# Reading a minibinder's interface with a bacterial phosphoesterase

The surface this binder covers on its target, a bacterial phosphoesterase, is made mostly of loops and strands, with exposed aromatic rings, several arginines and a few acidic side chains. The binder is an 86-residue miniprotein in which helices flank a small sheet. All structures here, and the effects of every change, are inferred from computer predictions rather than measured.

Target sequence: MLNSRQQLSMFVPVQAAIELEQVRRIVDPVQSSLIPAHITLCREDELGDLPAIRSRLQSLHLPAISLSFAPAEIFYEHGLIMHCVAGEDAFLHLREFVLDSKDIRAQRPHLTLAHSRNPKAPNNSLEVAASLPTPLQLVFPSICLIEQSSNHPWRVLETYEFSDGA

Starting binder sequence: MTEKEKELKQLLSQLESYHDDVIASLTQEGDTFIIKLVVLDPNTGKAKEATFTYKAEEITDPEKIVEKVEKKLKEYRKELEEERKR

Co-folded model of the target and the binder:
Amino acid sequence: MLNSRQQLSMFVPVQAAIELEQVRRIVDPVQSSLIPAHITLCREDELGDLPAIRSRLQSLHLPAISLSFAPAEIFYEHGLIMHCVAGEDAFLHLREFVLDSKDIRAQRPHLTLAHSRNPKAPNNSLEVAASLPTPLQLVFPSICLIEQSSNHPWRVLETYEFSDGA
Amino acid sequence: MTEKEKELKQLLSQLESYHDDVIASLTQEGDTFIIKLVVLDPNTGKAKEATFTYKAEEITDPEKIVEKVEKKLKEYRKELEEERKR
């Protein structure tokens, strides 16, 4: 069984995530129980040379990633997503650094509030998500290597801190 | 549900849980089983959907059925990635 996978993700800092997690617990309690609010940096199928990726992350000297997000919108039935409206260039450059290539999959940062594959929660609605400040400005201090086995919560294997650079 | 039908449901659930942006559900209407595959792309806001329909007596090899679903999943991902580039 292929029941284990790894990703690189950036978690919303706990203090910044209070309202966000309140919304996520309401609109998608299943996903909220599996992983805190985050931005996926690299998916499992991009991590083919993980030792090299980890080596580059050990020498990370980039500043923290700052992203702004538009109001939540519906994505496929009852899914709820916030699209990035600022900071995408820094996100792209980070992906190119981590993957050591400019020939990489196009990916925009996004913040998922509810996944449509999970059962629709009773109070899943755009109205609930509308309580979030918009544009939602978030600063991500680190990159985490995370792993999920089967349907268990994701666990953090390693954390790589951004720096202010000299 | 027969043992083969339970195995099919289990394999589809595993396929779904292995991917972030995939729905692979099994529903039953009478003696007909319907697999709905949805491949989602949050980068573009697009989704691709396919339906696979089987009568109960046709569910003899769940692994081969899931292989067909996986093939379509890979095809849709490739299409969505191409659409991101224009």

Each design changes the running best, which at first is the starting binder.

## The binder's sheet and adjoining loop

Should a design with V38T, P42L and E49D bind better or worse than the running best? It is predicted to bind far worse, and is dropped. In the starting binder, V38 on the second strand and E49 on the third lie against target Y76, with E49 also hydrogen bonding to it. The binder's loop residue P42 rests on target F75 and H110.

The changes make position 38 more polar, free the backbone at 42 and shorten the acid at 49. No reliable placement on the target emerges, so none can be singled out as the cause.

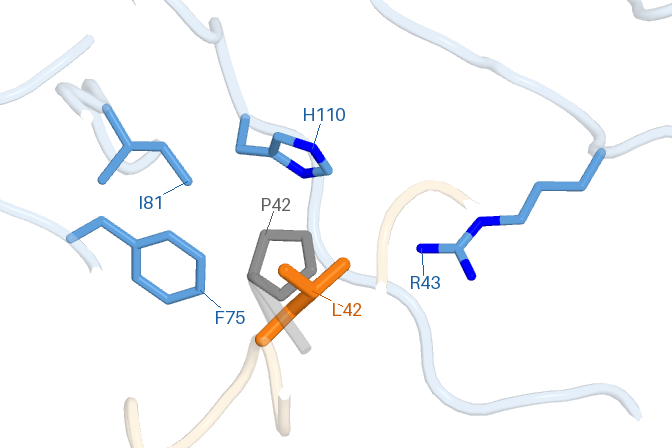
P42L near target R43, F75, I81 and H110, with the old side chain gray, the new one orange and target residues blue. Each close-up shows one of several predicted models, with close polar atoms joined by dashes; a bond that most other predictions lack is treated as absent in the text.

How do I23L, N43Q and R84Q affect recognition of the target? Predicted recognition suffers greatly, and the starting binder stays. Its I23, on the first strand, nestles against target Y76 and R117. Its loop residue N43 touches target Q107 and hydrogen bonds to the backbone of R108, while R84 on the second helix bonds to the backbone of target A106.

Each change looks mild, and R84Q even removes a positive charge near target R105. Yet the design has no dependable bound arrangement, leaving the individual effects unknown.

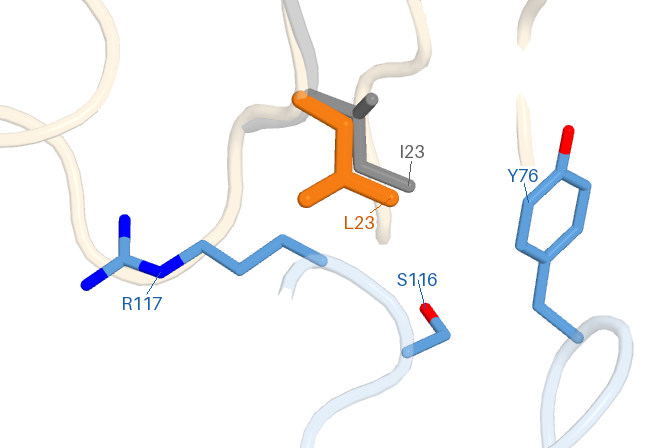
I23L, with the variant laid onto the earlier design's pose, beside target Y76, S116 and R117.

Suppose P42I, N43D and G45K are introduced: what happens to binding? It is predicted to improve, and this becomes the running best. Binder I42 keeps proline's contacts with target F75 and H110 and also reaches I81. Binder D43 retains the hydrogen bond to the target's R108 backbone and now lies against that residue too. On the third strand, G45 only grazed target F75, whereas K45 forms a salt bridge with target E73 and leans on H83.

The binder also shifts, and its D20 gains a backbone hydrogen bond to target H115. Fuller hydrophobic packing and complementary charge are both plausible contributors, but the credit belongs to the three changes together.

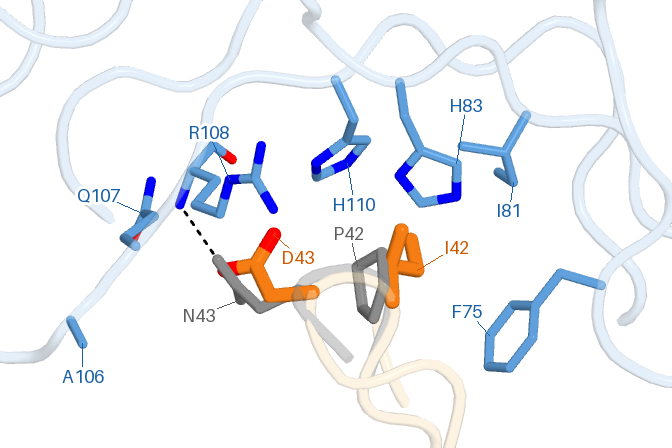
P42I and N43D among target F75, I81, H83, A106, Q107, R108 and H110.

## The strands over target F75 and Y76

When deciding which designs to keep, how should we rank E49M against the running best? Its predicted binding is weaker, so it is set aside. Methionine on the binder's third strand still covers target Y76, but the glutamate's hydrogen bond is gone. Farther away, binder E81 loses its salt bridge with target R105. Tyrosine offers a hydroxyl as well as a ring, and this position seems to benefit from a polar partner for it.

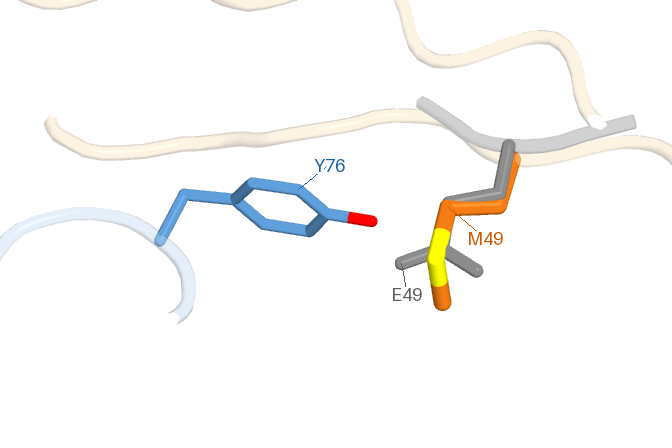
E49M beside target Y76.

What does V38K do to recognition? Modelled recognition falls sharply, and the change is discarded. Binder V38 sat against target Y76, while lysine gives up that contact for a salt bridge with target E77. Its neighbour on the binder, K36, loses its hydrogen bond to Y76.

Other contacts rearrange: binder R77 pairs with target D45, for example, but binder D20 lets go of target H115. The new charge pairs apparently cannot make up for disturbing the fit around the tyrosine.

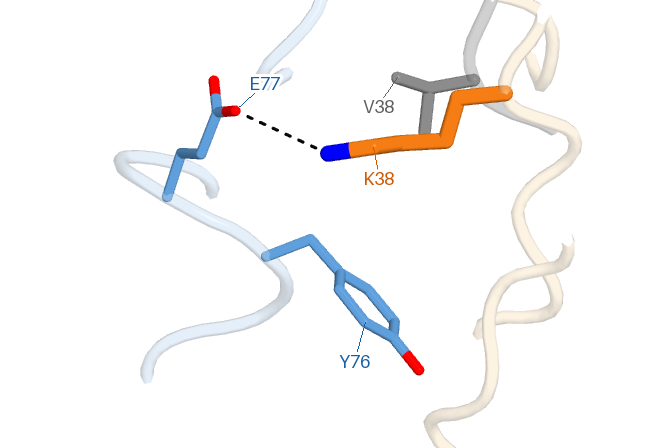
V38K with target Y76 and E77.

Suppose the same position takes the opposite charge, V38D: what follows? Binding is expected to weaken greatly, so valine stays. The aspartate touches target Y76 and even hydrogen bonds to it. However, binder K36 and E49 both lose their hydrogen bonds to that tyrosine, and K36 loses its salt bridge with target E77.

With either charge disrupting its surroundings, position 38 seems suited to a compact nonpolar side chain that leaves the polar bonding to its neighbours.

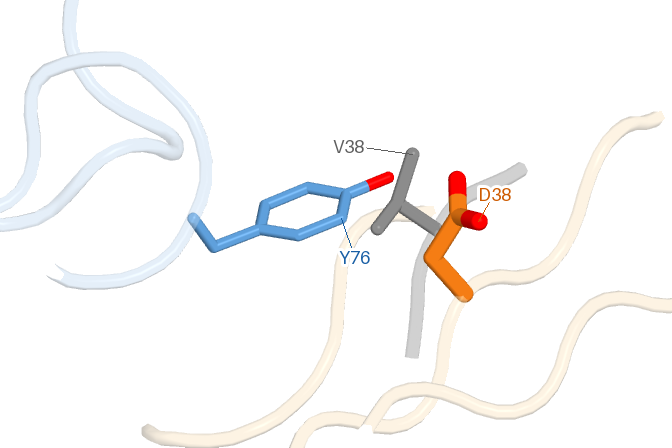
V38D next to target Y76.

Should the L40Y design bind more or less tightly than the running best? The prediction is less tightly, and leucine is retained. On the binder's second strand, L40 spans target F75 and Y76, whereas tyrosine keeps only F75.

Binder H19 gains a hydrogen bond to target E44, and binder D20 moves its backbone bond from target H115 to R117, but binder E16 and H19 lose theirs to R117. The larger, stiffer side chain probably fits the aromatic pair less well and nudges the binder out of register.

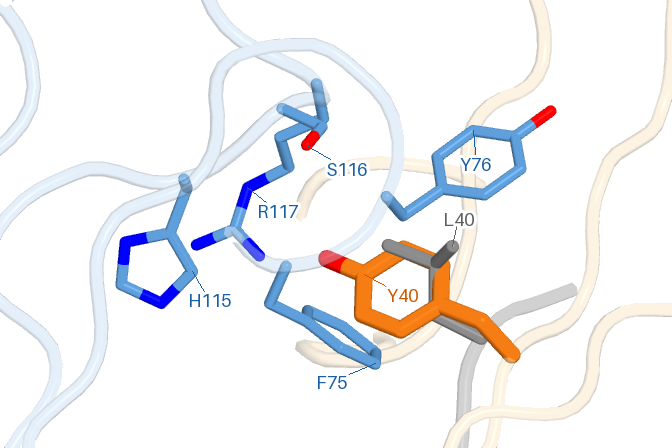
L40Y near target F75, Y76, H115, S116 and R117.

## The binder's helices and the flanks of its sheet

How does E81H bear on recognition? Predicted recognition suffers, and the change is not kept. On the binder's second helix, E81 forms a salt bridge with target R105, which histidine hardly reaches. Histidine is also mostly uncharged at neutral pH, so the lost attraction to the arginine is the likely explanation.

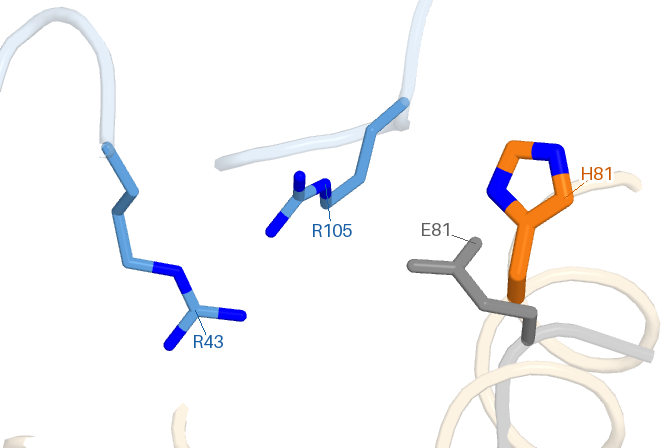
E81H with target R43 and R105.

If Y18N is introduced, what becomes of binding? It is expected to strengthen, and this design becomes the running best. In the binder's first helix, Y18 lay against target N3 and made a backbone hydrogen bond to target R5. Asparagine replaces these contacts with a hydrogen bond to N3. A small amide may suit this polar stretch near the target's N-terminus better than a bulky ring does.

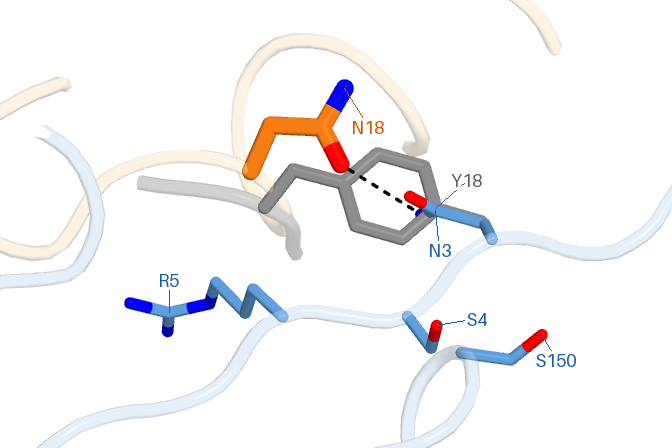
Y18N beside target N3, S4, R5 and S150.

Where should a design with Q14L, L40Y and E49L stand relative to the running best? Far below it in predicted binding, so none of these changes carries forward. Before them, Q14 on the binder's first helix touches target M1, L40 covers target F75 and Y76, and E49 hydrogen bonds to Y76. Afterwards the binder has no trustworthy position on the target.

L40Y was already unfavorable alone, and leucine at 49, like methionine, lacks the glutamate's polar tip. Both are reasonable suspects, although their shares cannot be separated from that of Q14L.

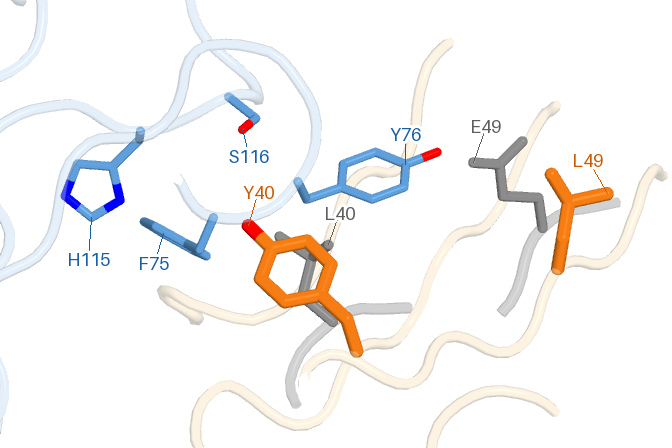
L40Y and E49L near target F75, Y76, H115 and S116.

What is the effect of K36Y on recognition? It is predicted to decline, and lysine remains. From the binder's second strand, K36 both hydrogen bonds to target Y76 and forms a salt bridge with target E77. Tyrosine preserves the hydrogen bond but has no positive charge to offer E77. Binder S17 and N18 also lose their hydrogen bonds to target N3, so the cost may extend beyond the missing charge pair.

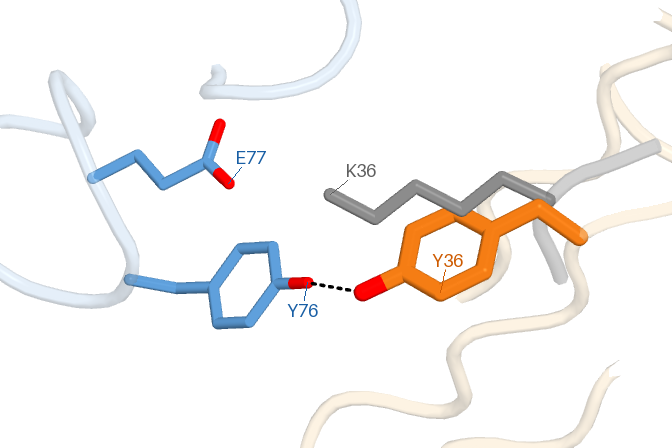
K36Y with target Y76 and E77.

## The binder's first loop and third strand

Suppose the binder carries H19F: how does binding respond? It is predicted to improve, giving a new running best. In the loop after the binder's first helix, H19 makes a backbone hydrogen bond to target R117. Phenylalanine keeps it and adds one to target R5. Elsewhere, binder R77 gains a salt bridge with target D45, while binder D43 slips off target Q107.

The new bond at position 19 uses the backbone, so the ring's role is not evident from the contacts. It may help the loop settle into a better position.

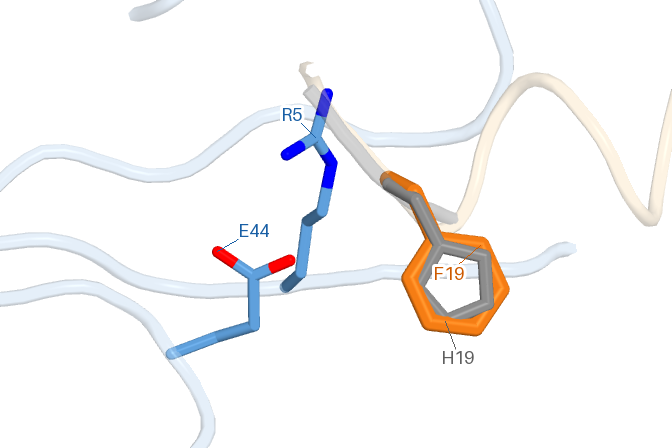
H19F near target R5 and E44.

Should Q14L, K46M and E49K together bind better or worse than the running best? Worse, by prediction, and the design is set aside. Binder Q14 now has a backbone hydrogen bond to target N3, whereas leucine only brushes target M1 and N3. Binder position 46 skims target F75 as either lysine or methionine. Binder K49 still rests on target Y76 but loses the hydrogen bond.

Several other contacts fade, including that between binder K45 and target F75. The result agrees with E49M, though it does not isolate position 49.

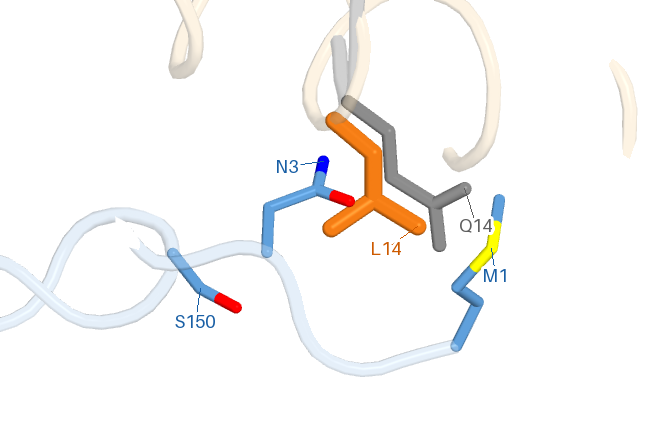
Q14L beside target M1, N3 and S150.

How does recognition respond to D20E? Modelled recognition weakens, so aspartate stays. In the binder's first loop, D20 forms a salt bridge with target R5, a hydrogen bond to Q7 and a backbone bond to H115, despite lying near the like-charged E44. Glutamate keeps Q7 and H115, escapes E44 and adds a backbone bond to target R117, but switches its salt bridge to target R43.

Binder R77 also ends up near target R105, another positive charge. That repulsion or the loss of R5 may outweigh the gains, suggesting that reach matters as well as charge.

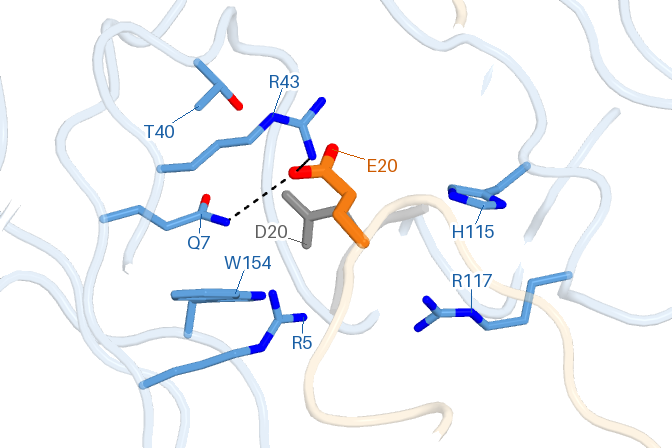
D20E among target R5, Q7, T40, R43, H115, R117 and W154.

What would happen to binding with K46P? It is predicted to weaken severely, and the change is dropped. Binder K46 has only a glancing contact with target F75, and proline makes no lasting contact. Next door, binder K45 leaves target H83. Binder D21 loses its salt bridge with target R43, although binder D20 gains one.

Proline restricts the backbone and lacks an amide hydrogen, so it probably distorts the third strand. A residue that contributes little directly can still hold its neighbours in place.

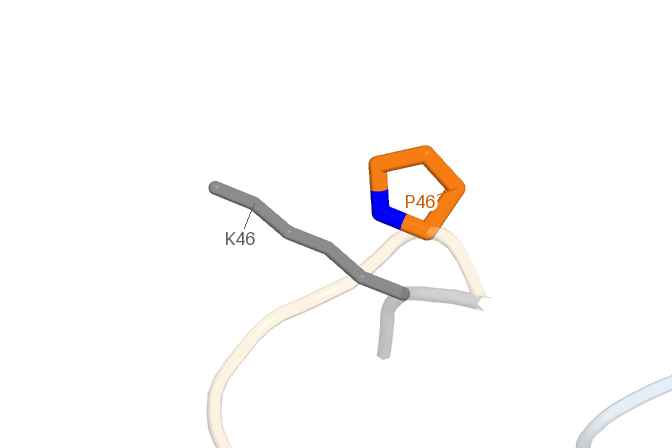
K46P, with no target residue close enough to be drawn.

## The interface as a whole

The best design overall is the one made with H19F, which also carries Y18N, P42I, N43D and G45K. Its interface is confidently modelled, and its predicted binding is far better than the starting binder's.

Final binder sequence: MTEKEKELKQLLSQLESNFDDVIASLTQEGDTFIIKLVVLDIDTKKAKEATFTYKAEEITDPEKIVEKVEKKLKEYRKELEEERKR

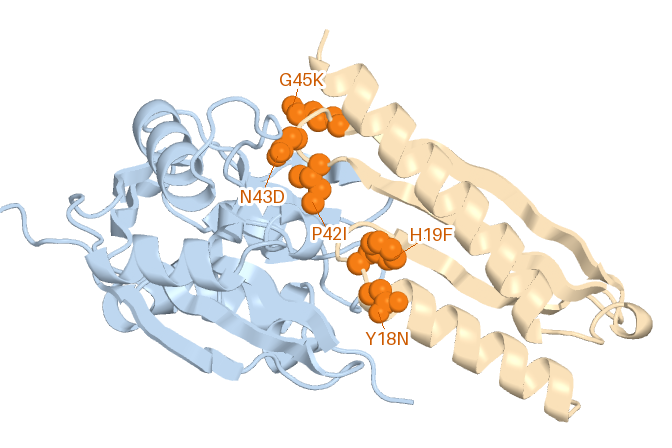
The whole final complex, with the target pale blue, the binder pale orange and side chains that differ from the start as orange spheres.

The predictions favor aliphatic side chains over target F75 and Y76, supplied by binder I23, V38, L40 and I42, with V38 and L40 tested individually. Around them they favor polar partners: binder K36 for target Y76 and E77, and binder E49 for Y76. Binder D43 at target R108 and K45 at target E73 also fit, though they were tested only together with I42.

Toward the target's arginines, the predictions favor a short acid at binder position 20 for R5 and glutamate at 81 for R105. Nearby, they prefer a small amide at binder position 18 and phenylalanine at 19, whose backbone bonds to target R5 and R117. They disfavor charge at binder position 38, tyrosine at 36 or 40, loss of the hydrogen bond at 49, a longer acid at 20, histidine at 81 and proline at 46.